A nanobody against an archaeal HAD family phosphatase

The surface that this nanobody covers belongs to a HAD family phosphatase from Archaea. It takes in a loop rich in acidic residues, the short strand leading into that loop, and parts of the surrounding helices, which offer a mixture of charged and hydrophobic side chains. All the structures and binding effects described here come from computation, and none is measured.

The target sequence is: MPVKAVIFDLDDTLVENRESFSSMRERYERRLREEGYPPPGEGPGLLEGVEELCRRIGDSRPMKLLEELEMERAETSSPGEGAEELLRWLKERGIKVGVVTRNSRRAALRALGPMADLVDVLLTRDDTEVVKPHPGQILRALEILGVRGEECVVVGDYVYDVEAARGAGCTAVCLGGRAKGDFNIERLEELKNLLQKI

The starting nanobody is: QVQLVETGGGLVQAGGSLRLSCAASGNTSGLSIMGWYRQAPGKQRELVAAITVNGNADYADSVQGRFTISRDNAKNAVYLQMNSLTPEDTAVYFCNAALAYIGGGIRDSDYWGQGTQVTVSS

Residues are numbered sequentially along each chain, with no antibody numbering scheme, and every mutation is in the binder. At the start, CDR1 and CDR2 meet the target's acidic loop around Asp127 and Glu129, while CDR3 runs along the target's Asp120 to Leu122. Each candidate is made from the running best and compared with it.

We begin with Ala57Thr + Tyr101Met. Ala57, in CDR2, only grazes target Ser60. Tyr101, in CDR3, rests against the target's Leu109, Ala116, Val119 and Leu122, hydrogen bonds to the backbone of Ala116, and pairs its own backbone with Leu122. Predicted binding is essentially unchanged, so the starting design stays. Thr57 brushes target Ser60 and Lys64, and Met101 leaves the tyrosine's site for target Ile144. Binder Ala100 takes over the backbone bond to Leu122, which suggests that CDR3 compensates by shifting along the strand.

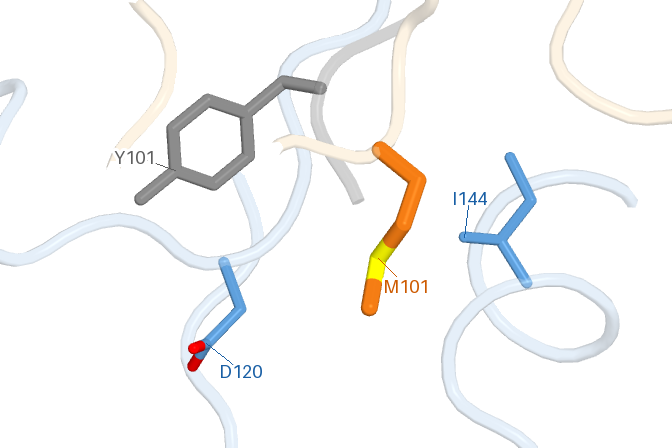
Tyr101Met near target Asp120 and Ile144, with the old binder laid onto the new pose; in the close-ups the old side chain is gray, the new one orange and the target's residues blue. The close-ups each come from a single predicted structure, whose polar contacts are dashed; the text follows the consensus of the predictions, so the two can differ.

The next candidate is Arg107Thr, at a CDR3 residue with no lasting contact to the target. It ranks about the same and is not kept. Thr107 lightly touches target Arg105, and binder Ala57 gains a backbone hydrogen bond to target Ser60. Position 107 probably lies too far toward the edge for the exchange to matter.

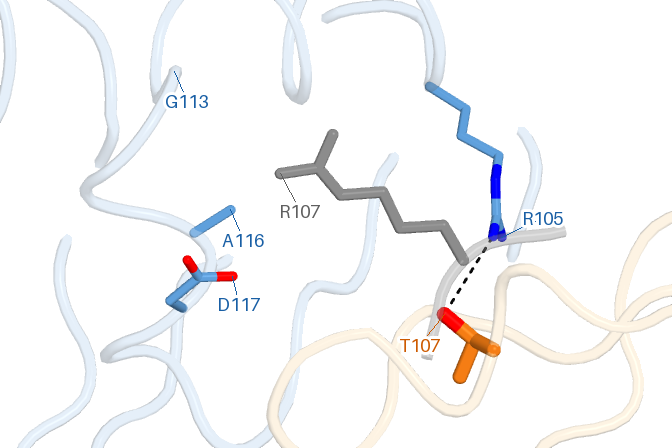
Arg107Thr with target Arg105, Ala116 and Asp117.

Asn54Gly + Ala57Gly removes two side chains from CDR2. Asn54 hydrogen bonds to target Glu51 and lies against Glu129, while Ala57 grazes Ser60. Predicted affinity holds roughly level, and the running best stands. Both glycines make only glancing contact, and binder Ile33 settles against target Asp126. The asparagine's hydrogen bond may be worth little, as is common where water can take its place.

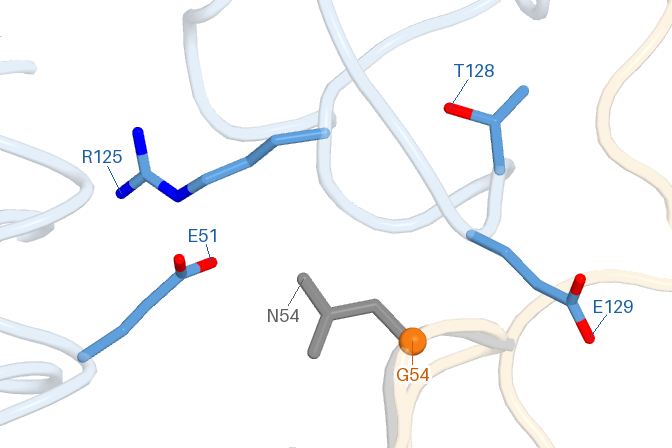
Asn54Gly with target Glu51, Thr128 and Glu129.

Now take Gly30Tyr + Ala57Thr. Gly30, in CDR1, is just within reach of target Arg140 and Ile144, and Ala57 again skims Ser60. This candidate is a better predicted binder and becomes the running best. Tyr30 packs against Ile144, and the backbone of Thr57 hydrogen bonds to Ser60. An aromatic ring covering a hydrophobic side chain is a plausible source of the gain, especially as the same backbone bond appears with Arg107Thr to no benefit. Neither mutation is tested alone, though, so the credit belongs to the pair.

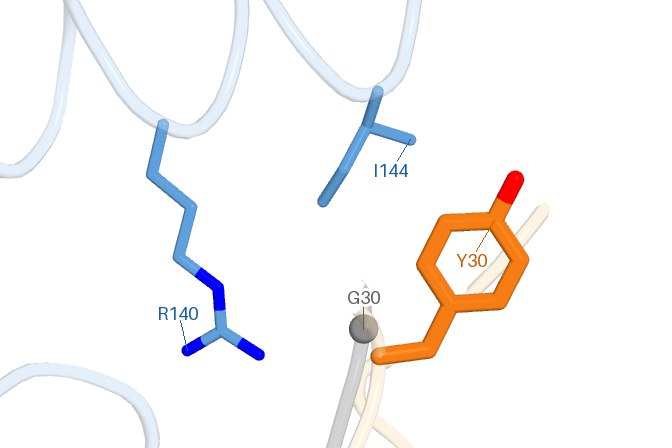
Gly30Tyr with target Arg140 and Ile144.

With that pair in place, we try Tyr101Val + Gly103Ile. Tyr101 sits among target Leu109, Ala116 and Leu122, and Gly103 shares a backbone hydrogen bond with target Asp120. Predicted binding is reduced, and the candidate is dropped. The backbone bonds to Leu122 and Asp120 survive, but Val101 packs only against Leu122 and cannot reproduce the tyrosine's hydrogen bond to Ala116. The short valine may leave this patch uncovered without finding another, as methionine does, or the branched isoleucine may strain a loop that suits glycine.

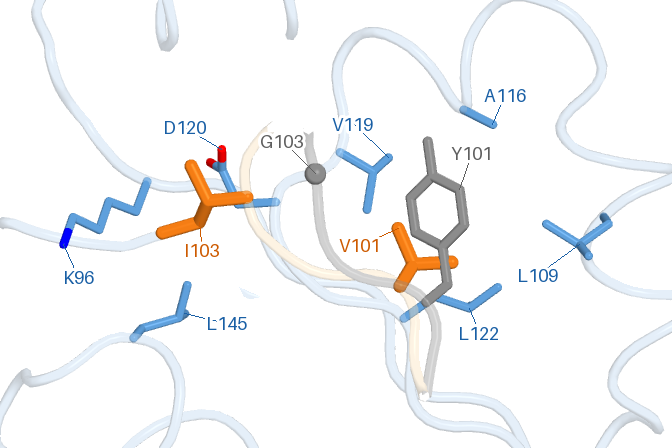
Tyr101Val + Gly103Ile with target Leu109, Ala116, Asp120 and Leu122.

Thr57Leu changes the residue whose backbone hydrogen bonds to target Ser60. The ranking hardly moves, and threonine stays. Leu57 merely brushes Ser60, while binder Ser32 and Asn54 pick up hydrogen bonds to the target backbone at Asp126 and Thr128. Position 57 seems to care little which of these side chains it carries.

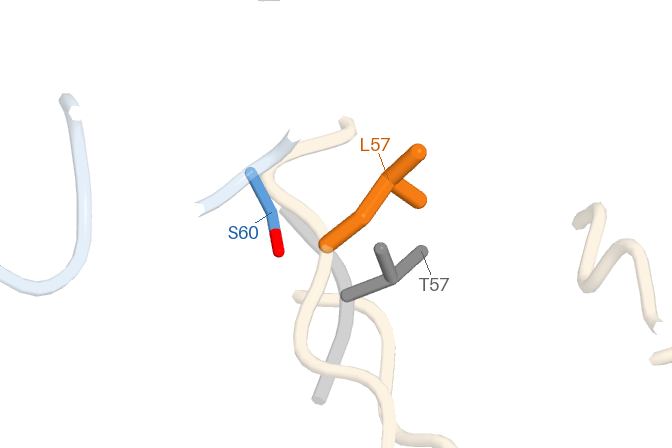
Thr57Leu beside target Ser60.

Back in CDR1 comes Leu31Asp, where the leucine makes only faint contact with target Arg140. The result is a much poorer predicted binder, and it is discarded. No reliable pose emerges, so there are no new contacts to read. One might expect an aspartate to pair with the arginine, and the old contacts do not explain the loss. Perhaps the leucine supports the shape of CDR1, or the negative charge is unwelcome near the acidic loop.

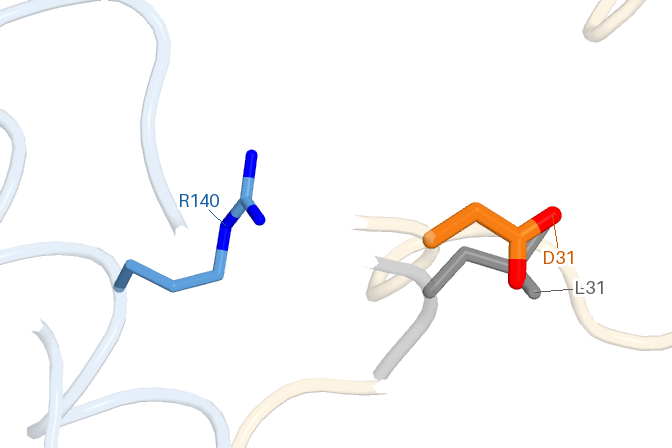
Leu31Asp beside target Arg140.

Ser32Asp + Thr52Ser alters two residues facing that loop. Ser32 touches and hydrogen bonds to target Asp127, and Thr52 leans on target Asp126. Predicted affinity decreases sharply, so both original residues remain. Here too the complex cannot be placed with confidence. Repulsion is the likely cause, since a carboxylate at position 32 would face the aspartate to which the serine is bonded. Losing the threonine's methyl group could also contribute.

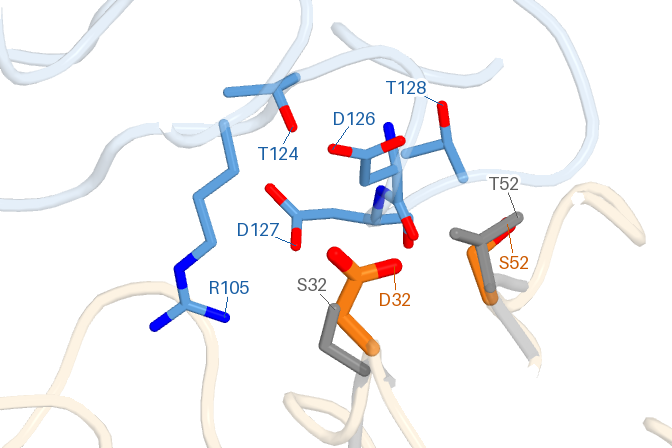
Ser32Asp + Thr52Ser laid onto the earlier design's pose, with target Asp126, Asp127 and Thr128.

Consider Asn56Gln + Gly103Thr. Asn56, in CDR2, rests on target Met63, and Gly103 pairs its backbone with target Asp120. This candidate ranks worse and is set aside. Gln56 and Thr103 keep those same contacts, which therefore offer no explanation. Both candidates with a branched side chain at 103 lose ground, hinting that the loop needs glycine's freedom there, although each carries another mutation.

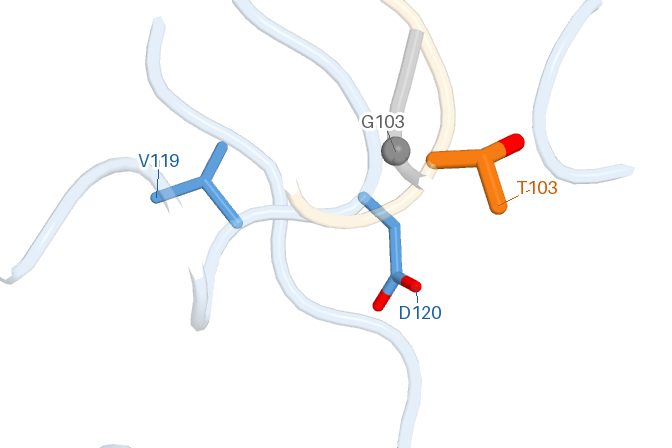
Gly103Thr with target Val119 and Asp120.

In Ser29Gly + Ile33Gln, both changes fall in CDR1. Ser29 hydrogen bonds through its backbone to target Arg140, and Ile33 skims target Arg105 and Asp126. There is no real change in predicted binding, and neither mutation is carried forward. Gly29 keeps the bond, which needs no side chain, while Gln33 makes no persistent contact. Apparently neither original side chain contributes much.

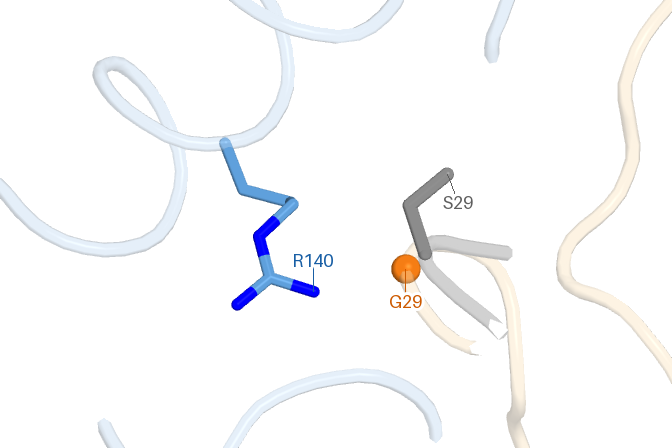
Ser29Gly beside target Arg140.

Val53Gly + Tyr101Arg touches both CDR2 and CDR3. Val53 lies across target Asp127, Thr128 and Glu129 and pairs its backbone with Asp126, while Tyr101 occupies its patch by target Leu109, Ala116 and Leu122. The candidate ranks far worse and is rejected. It yields no dependable pose. Glycine would strip away the packing on the acidic loop, and arginine would bring a charge to a hydrophobic site; either or both could be responsible.

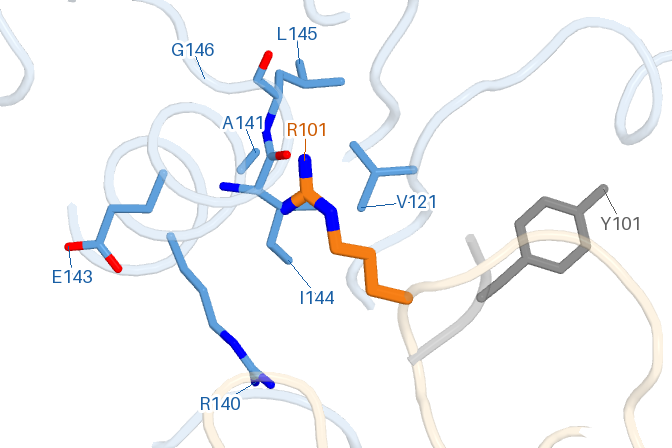
Tyr101Arg laid onto the earlier design's pose, with target Val121, Arg140, Glu143 and Ile144.

We turn to Ala98Ile, near the base of CDR3, where the alanine is in marginal contact with target Arg105. Predicted affinity increases, and this is the new running best. Ile98 itself still only grazes Arg105, but binder Tyr101 regains its contact with target Val119. The gain belongs to this single mutation, yet its direct contacts do not account for it. The larger side chain may brace CDR3 in a suitable shape.

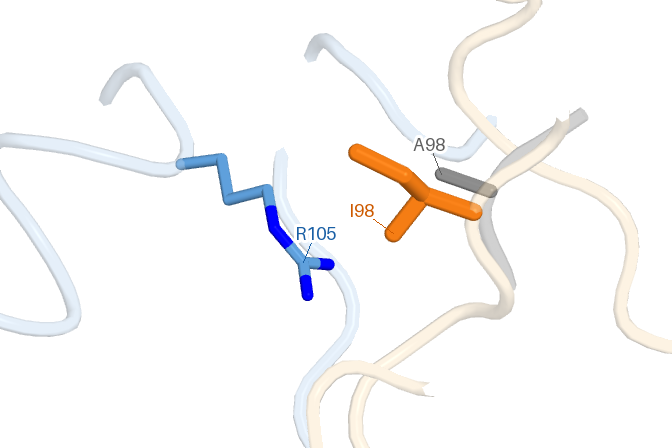
Ala98Ile beside target Arg105.

Building on that, we have Val53Arg + Asp108Glu. Val53 covers the acidic loop as before, and Asp108, in CDR3, forms a salt bridge with target Arg105. The two designs rank about equally, so the running best is retained. Arg53 keeps the backbone bond to Asp126 and the packing on Asp127 and Thr128, but loses Glu129 and forms no salt bridge. Glu108 loses its hold on the target. Either both changes are mild, or a favorable charge near the acidic loop offsets the lost bridge.

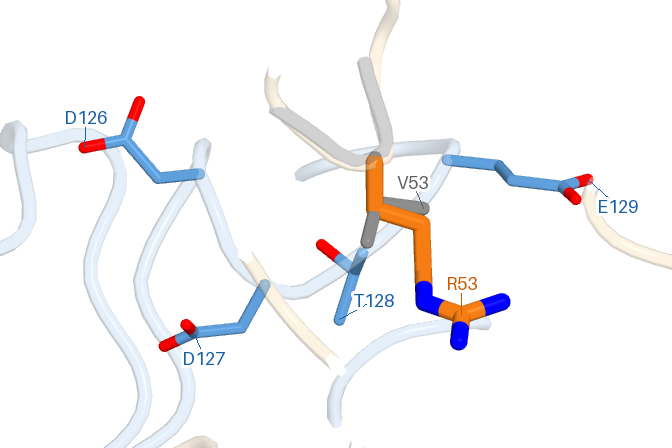
Val53Arg with target Asp126, Asp127, Thr128 and Glu129.

Leu99Ala + Ile102Leu changes two hydrophobic residues in CDR3. The backbone of Leu99 hydrogen bonds to target Arg105, and Ile102 packs against target Val121. Predicted binding is greatly reduced, and the pair is left behind. Ala99 keeps the backbone bond, whereas Leu102 gives up Val121 and makes a backbone bond with target Asp120. The lost packing may matter, or the leucine at 99 may support the loop from within.

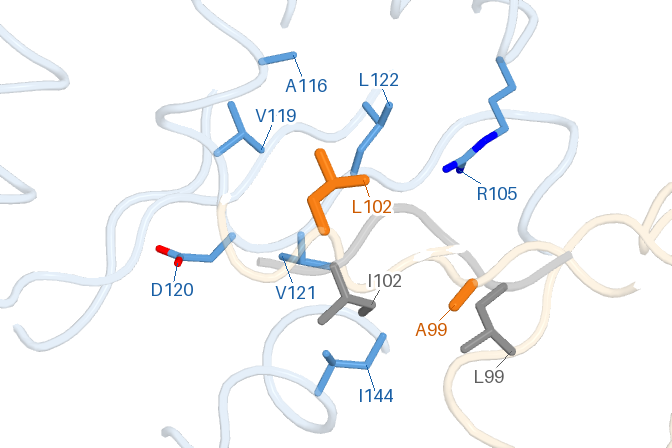
Leu99Ala + Ile102Leu with target Arg105, Asp120, Val121 and Ile144.

Then there is Asn54Lys + Gly104Ala. Asn54 hydrogen bonds to target Glu51, and Gly104 has no consistent contact. Predicted binding is improved, and the candidate takes over as the running best. Lys54 forms a salt bridge with Glu51 and lies against target Glu129 and Val131, while binder Asn56 now hydrogen bonds to Glu51. A long, positive side chain suits this acidic corner and probably explains the gain. Ala104 still stays clear of the target, though it could help by stiffening CDR3.

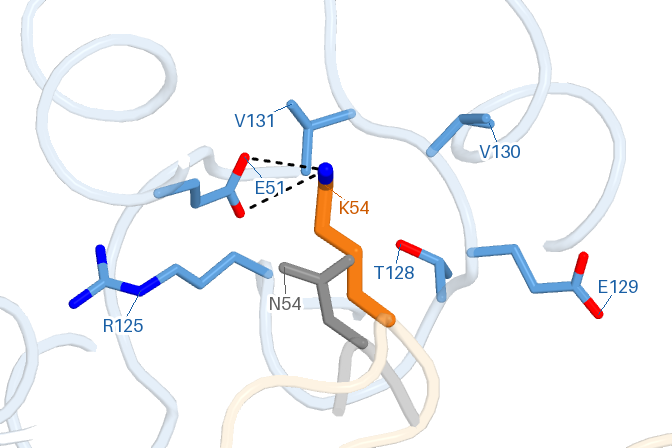
Asn54Lys with target Glu51, Glu129 and Val131.

That design is the overall best, combining Gly30Tyr + Asn54Lys + Ala57Thr + Ala98Ile + Gly104Ala. It is a far better predicted binder than the start, and its interface is modelled with confidence.

Its sequence is: QVQLVETGGGLVQAGGSLRLSCAASGNTSYLSIMGWYRQAPGKQRELVAAITVKGNTDYADSVQGRFTISRDNAKNAVYLQMNSLTPEDTAVYFCNAILAYIGAGIRDSDYWGQGTQVTVSS

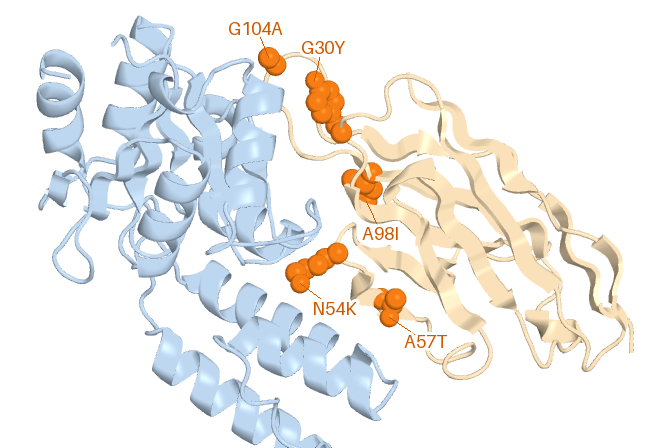
The whole final complex, with the target pale blue, the binder pale orange and the side chains that differ from the start as orange spheres.

So what does this target want from a binder? At its acidic loop, the predictions favor a small hydrogen-bonding residue at binder position 32, threonine at 52, and a side chain at 53 that can cover the loop, such as valine or arginine. They favor lysine at 54 to reach target Glu51, and tyrosine at 30 to cover target Ile144. Along the target's strand, they favor a large, uncharged residue at 101, isoleucine at 102 and glycine at 103, with Ile98 and Leu99 preceding them in the binder's CDR3. Binder positions 29, 33, 57 and 107 appear tolerant. The predictions argue against aspartate at 31 or 32, valine or arginine at 101, branched residues at 103, and trimming the side chains at 53 or 99. Only Ala98Ile and Leu31Asp show an effect on their own, so the other preferences are inferences from paired mutations.